Designing a minibinder against a putative multidrug export protein

The target is a putative multidrug export ATP-binding/permease protein from a Chloroflexota bacterium, possibly a single domain of it.

Target sequence: MKQSSLRRNVGVVQQEVFLFAASVLENIRYGRPDATEEEIFRAAKEAEIYDDICALPDGFDTYVGERGTLLSGGQKQRISIARIFLKDPPVLILDEATSALDSVTEAKIQATFERLAKNRTTLMIAHRLSTVQKADRILVVENGEIVEQGPHAELLAKNGAYAELYRTQELRHG

Starting binder: SPDEPGLYLVGPNAQDEEIDDQIEAAKEYIATVPAEKYPHRKRALELGLEVWKELKAERDARRAAQ

Here is the predicted structure of the unmutated complex.
């Protein structure tokens, strides 16, 4: 059966991250079940979630999921990112969360997505244009259709839908 | 809303040998996205999948020409 082989080569960071009822440690170890605690701590640091976890009541032993300690959407997504750093797959799907996040949490997730995507084949759904600037090909989707596609520099030079959105986002964030 | 127009897809960082895996992964992920809740996101993913299928066809054509 080849499904397990395909899943071993692919990492997915879902838009809505589901944590199962277990410790934070075990939720991260889901990415690679034979990982040591040292490897898990390193993955958490790479995902910029290590300090958040250490601040929890029981640190990495803190119980989470349906009936456990509530984590923010940004914290859940960074735990999912830690799973991917631990798994280290060549192929990624990154589905950027759309829930309201503070600007510090957004910056952390963007930075980790950029690190994850480096040197890996990546399909990314992004709402923030800063996330997609280095992509080989951006697909601008409006009303269920691709209205423009190409790399950032070409789309910006065309001065179309992408450029308009880019200028609007740059004006808000400087 | 979180599912509004303007979603951007970032294509693969271009390894011909990984296109097949990306296509299969996209199919699996698309199947998990509930159309009732995220119709525009699901549509964007489907469009991205079609682009990946075109890249596969281009790769296969290059290899057949060799």
């Amino acid at each position: 059966m080849k499904q397990s082989s395909l899943r071993r080569n692919v990492g997915v960071v879902q838009q809505e991250v589901f944590l199962f009822a277990a410790s934070v440690l075990e939720n991260i170890r889901y990415g690679r079940p034979d990982a040591t605690e040292e490897e898990i701590f390193r993955a958490a640091k790479e995902a910029e979630i290590y300090d958040d976890i250490c601040a929890l009541p029981d640190g990495f032993d803190t119980y989470v999921g349906e009936r456990g300690t509530l984590l923010s959407g940004g914290q859940k997504q960074r735990i999912s990112i830690a799973r991917i750093f631990l798994k280290d797959p060549p192929v990624l799907i990154l589905d950027e969360a759309t829930s309201a996040l503070d600007s510090v949490t957004e910056a952390k997730i963007q930075a980790t997505f950029e690190r994850l995507a480096k040197n890996r084949t990546t399909l990314m759904i992004a709402h923030r244009l800063s996330t997609v600037q280095k992509a080989d090909r951006i697909l601008v989707v409006e009303n269920g259709e691709i209205v423009e596609q190409g790399p950032h520099a070409e789309l910006l030079a065309k001065n179309g839908a992408y450029a308009e959105l880019y200028r609007t986002q740059e004006l808000r964030h400087g | 809303s979180p599912d509004e127009p303007g979603l951007y897809l970032v294509g693969p960082n271009a390894q011909d040998e990984e296109i097949d895996d990306q296509i299969e992964a996209a199919k699996e992920y698309i199947a998990t996205v509930p159309a009732e809740k995220y119709p525009h996101r699901k549509r964007a993913l489907e469009l991205g999948l079609e682009v990946w299928k075109e890249l596969k066809a281009e790769r296969d054509a290059r290899r057949a020409a060799q």

Every structure and binding outcome here comes from computational prediction, and none has been measured experimentally.

Round 1. Y8K/Y38N/V51A is predicted to destabilize the complex relative to the starting design, our first reference. Y8, on the binder's strand, makes a backbone hydrogen bond to target A126 and nestles among target L129, I138, V140, Y162 and L165. K8 gives up these contacts, N38 loses the loop's hold on target Q15 and E16, and the binder shifts. A51 still reaches target L139. The swaps come together, so none can be blamed alone.

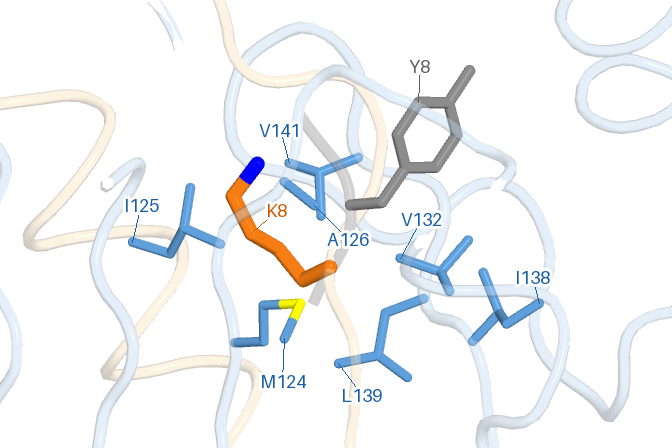
Y8K near target M124, I125 and A126, with the old side chain gray, the new one orange and target residues blue. Only one of the repeated predictions is pictured each time, with dashes for its possible hydrogen bonds; the description keeps to bonds found in a majority of the models.

Round 2. Y8R alone is predicted to be deleterious. R8 leaves the tyrosine's pocket and pairs its backbone with target V141 instead, while binder L9 loses its bond to target L139. A positive charge probably suits that largely nonpolar pocket poorly, which would fit round 1 too.

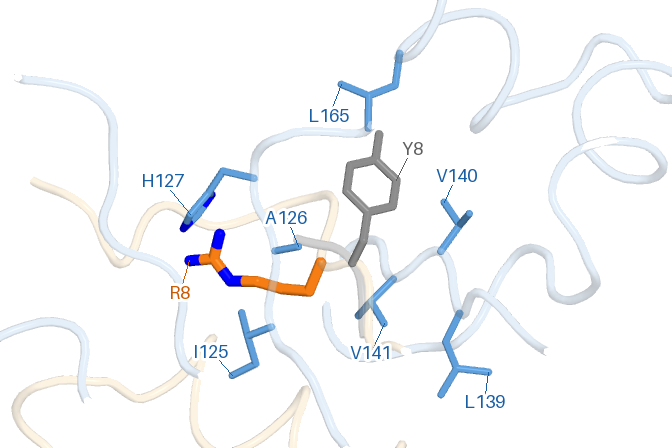
Y8R with target A126, L139 and V141.

Round 3. The model predicts that Q22F stabilizes the complex, and it becomes the reference. Q22, in the binder's first helix, touches target V91 and T121 and hydrogen-bonds to the backbone of target L92. F22 trades that bond for a seat against target T121, T122 and L123. Covering this surface with a nonpolar group plausibly outweighs the lost bond.

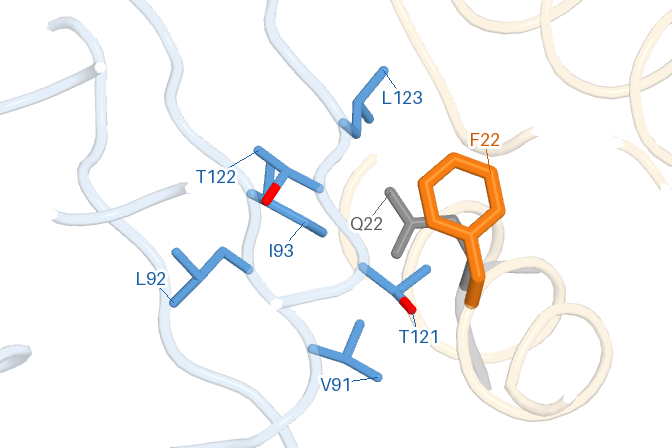
Q22F with target V91, L92, T121 and L123.

Round 4. E18F/Y29W/V51L is predicted to destabilize the complex severely. W29 keeps the tyrosine's neighbors but loses its hydrogen bond to target D95. F18 moves from target T121 toward N9, P90 and V91, and L51 from target L139 to R137. The binder shifts, and its strand loses backbone bonds to target A126 and V141. The combined bulk may be too much.

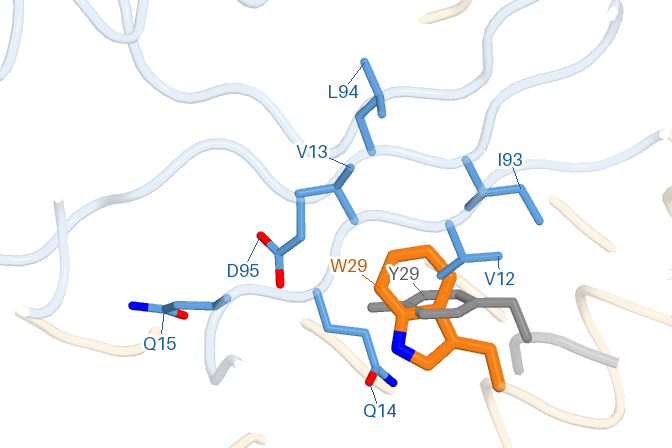
Y29W with target V12, Q14, I93 and D95.

Round 5. N13F/D21E/F22M is predicted to be beneficial and is carried forward. At the end of the binder's strand, F13 exchanges a hydrogen bond to target D136 for contact with target N119 and R120. In the first helix, D21 hardly reaches the target, whereas the longer E21 forms a salt bridge with target R7. Flexible M22 keeps the phenylalanine's partners and adds target V91 and I93. Any of these could contribute.

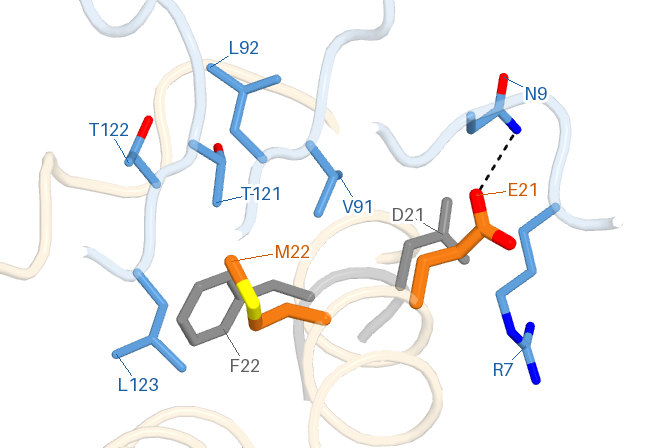
F22M and D21E with target R7, N9, V91 and L123.

Round 6. For L47G, the predicted effect is deleterious. L47, in the binder's second helix, lies against target V141, E145 and I146, and glycine leaves that patch almost bare. Lost packing is the likely cause, though glycine also tends to weaken helices.

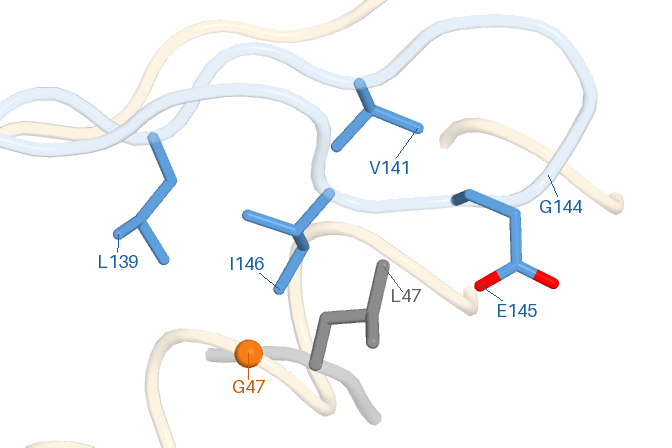
L47G with target V141, E145 and I146.

Round 7. G11V is predicted to be neutral, so the reference stays. G11 only grazes the target in this design, while V11 touches target T122 and pairs with its backbone. The contacts do not explain why this brings no gain.

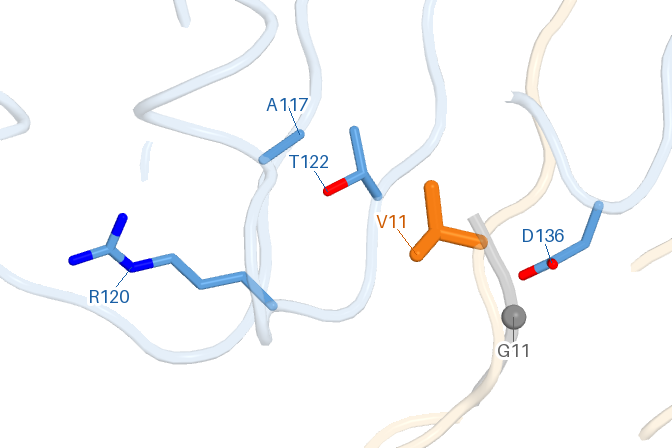
G11V with target T122 and D136.

Round 8. P5N/L9F/V10L leaves predicted stability about the same and is not kept. N5 gains a hydrogen bond to the backbone of target N143, F9 moves from target R137 to L123, I125 and L139, and L10 reaches target M124 and A135. Binder Y29 loses target Q14. The strand seems to accept different nonpolar side chains without benefiting.

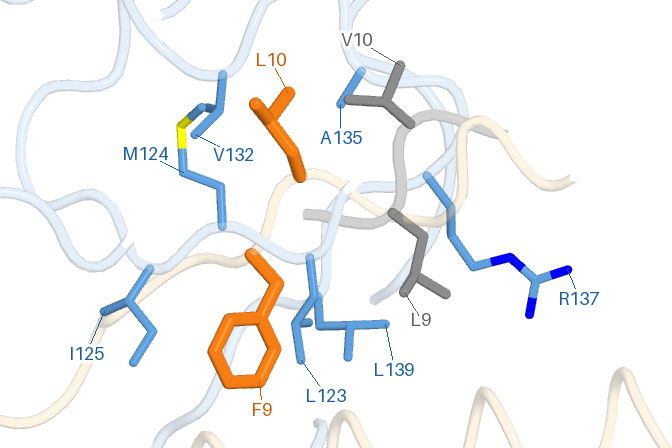
L9F and V10L with target L123, M124, I125 and L139, the old binder overlaid on the new pose.

Round 9. L7V/Y8L/Y38L is predicted to be neutral and is set aside. The strand rearranges: position 7 moves from target L139 to A126, L129, V132 and I138, while position 8 moves from target M124 and A126 to I125 and L139. Each covers ground near where the other was, which may explain the even result. The binder's loop loses target E16 with no net cost.

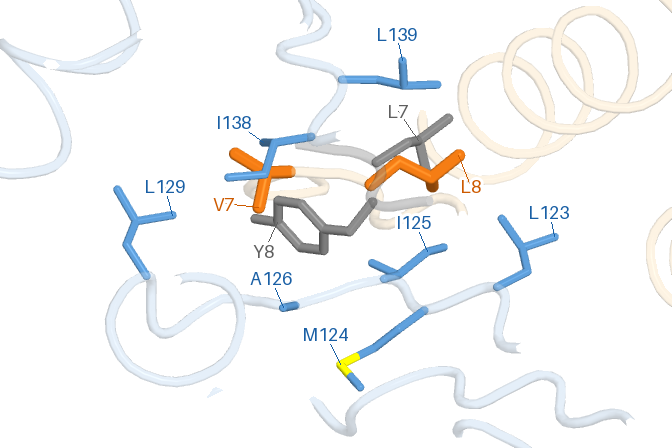
Y8L and L7V with target I125, A126, L129 and L139, the old binder overlaid on the new pose.

Round 10. Y38S/R41H/L47V is predicted to be strongly deleterious, and the model cannot place the binder with confidence. In the reference, Y38 holds target Q15 and E16, L47 covers target V141 and I146, and R41 in the second helix forms a salt bridge with target D95 and hydrogen bonds to target Q15 and E96. Shorter, mostly uncharged histidine is unlikely to replace arginine here, but that swap is not isolated.

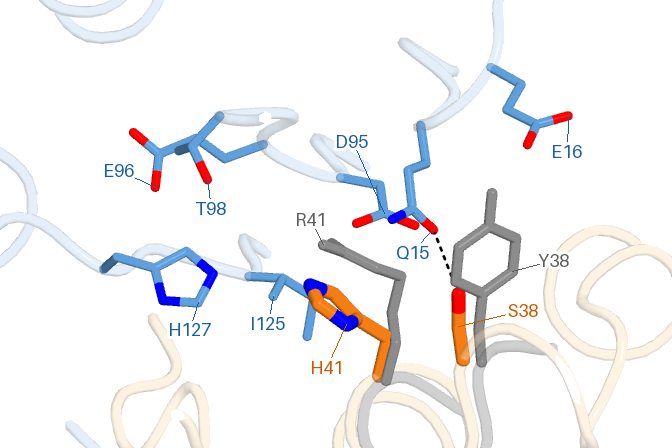
R41H and Y38S with target Q15, E16 and D95.

Round 11. P12F is predicted to stabilize the complex and gives a new reference. P12 has no lasting target contact. F12 rests against target L123, R137 and L139 and makes backbone bonds to target D136 and R137. Farther along, binder G6 and L7 gain bonds to target N143 and H127. Proline lacks a backbone NH, so replacing it probably helps the strand pair while the ring adds packing.

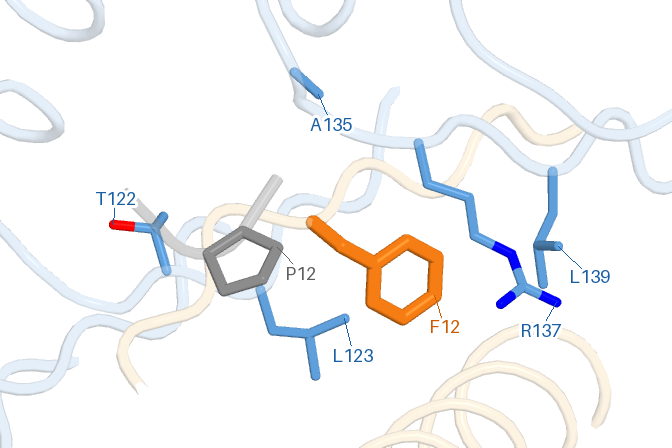
P12F with target L123, R137 and L139, the old binder overlaid on the new pose.

Round 12. L7A has a neutral predicted effect and is not adopted. A7 keeps the backbone bond to target H127 and the contact with target L165, but loses target E142. A large side chain appears unnecessary at this end of the strand.

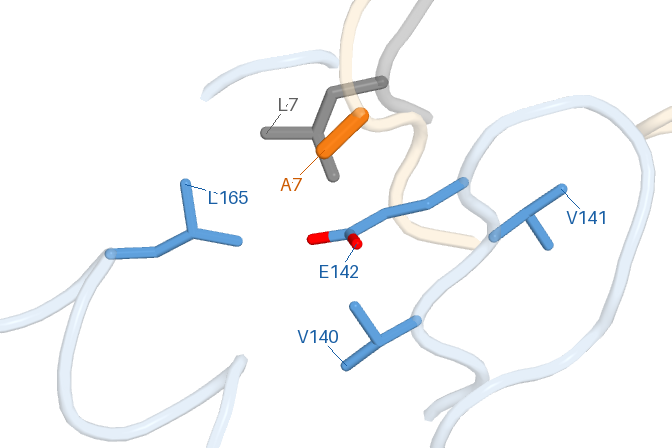
L7A with target E142 and L165.

Round 13. L9I is predicted to make little difference, and leucine stays. Position 9 now occupies much of the pocket that Y8 first filled. I9 retains the backbone bond to target A126 and contacts with target L129, V132 and V140, losing R128 and L165. Either isomer seems to fill it adequately.

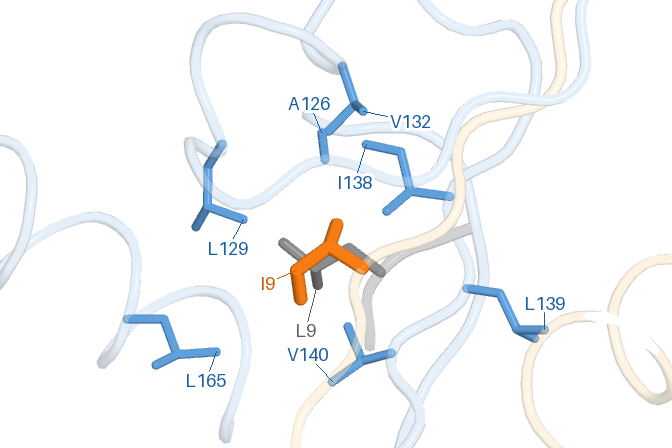
L9I with target A126, L129, V132 and V140.

Round 14. With Y29H, predicted stability is essentially unchanged, and so is the reference. H29 loses target V12 but still meets target Q14 and I93 and hydrogen-bonds to D95. Tryptophan lacked that bond in round 4, hinting that a well-placed donor matters more than ring size.

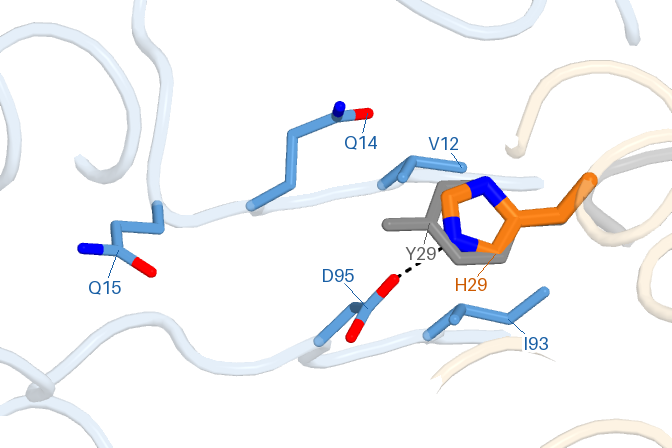
Y29H with target Q14, I93 and D95.

Round 15. L9K/G11M/K37D is predicted to destabilize the complex. K9 keeps the backbone bond to target A126 but turns toward target H127, abandoning V132, V140 and L165. M11 adds side-chain contacts with target M124, T131, V132 and A135, while binder F13 loses M124. Neither residue at loop position 37 engages the target steadily. Charge at the nonpolar pocket is a plausible cause, echoing round 2, though crowding by M11 is possible.

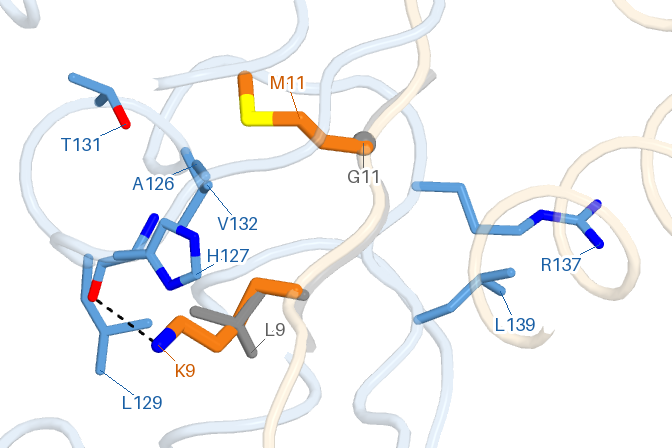
L9K and G11M with target A126, H127, L129 and V132.

Round 16. Y8H/F13W/Y38D is predicted to be neutral and is not kept. H8 loses target H127 but preserves contact with target I125 and the backbone bond to V141. W13 matches F13 against target A117, T122, M124, K134 and A135. Y38 only brushes target Q15 by now, so D38 probably has little to lose.

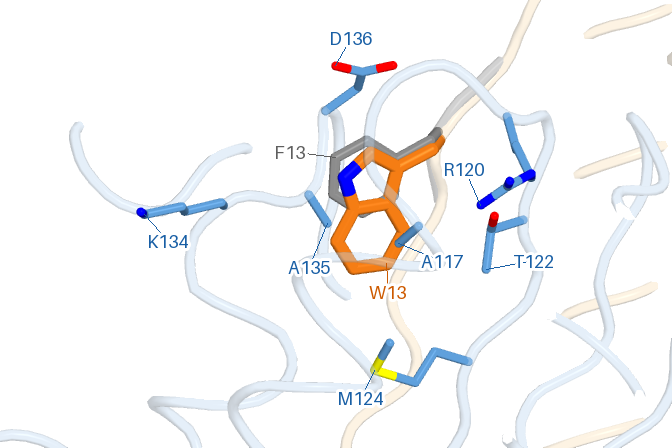
F13W with target A117, T122, M124 and A135.

The best design comes from round 11 and carries P12F/N13F/D21E/Q22M. Its modelled interface is confident, and its predicted complex is far more stable than the starting one.

Final binder: SPDEPGLYLVGFFAQDEEIDEMIEAAKEYIATVPAEKYPHRKRALELGLEVWKELKAERDARRAAQ

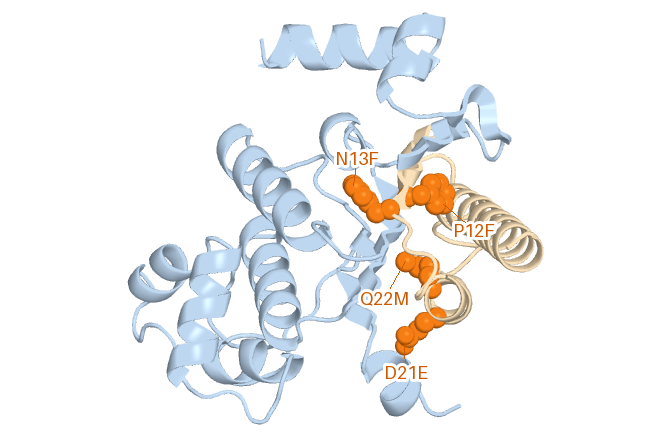
The final complex, with the target pale blue, the binder pale orange and side chains changed from the start as orange spheres.

The predictions favor a binder whose strand, around positions 7 to 13, pairs with target T122 to A126 on one side and D136 to V141 on the other. It does best with leucine or isoleucine at 9, in the pocket by target L129, V132 and V140, and with phenylalanine rather than proline at 12. An aromatic ring fits at 13.

In the binder's helices, the predictions favor methionine or phenylalanine at 22 near target L123, and leucine at 47 against target V141 and I146. The best design also has E21 near target N9, and a hydrogen-bond donor at 29 and arginine at 41 facing target D95, though their separate worth is untested. Binder positions 7 and 38 look tolerant. The changes to avoid are positive charge in the strand's pocket, glycine at 47, and enlarging 18, 29 and 51 or trimming 38, 41 and 47 all at once.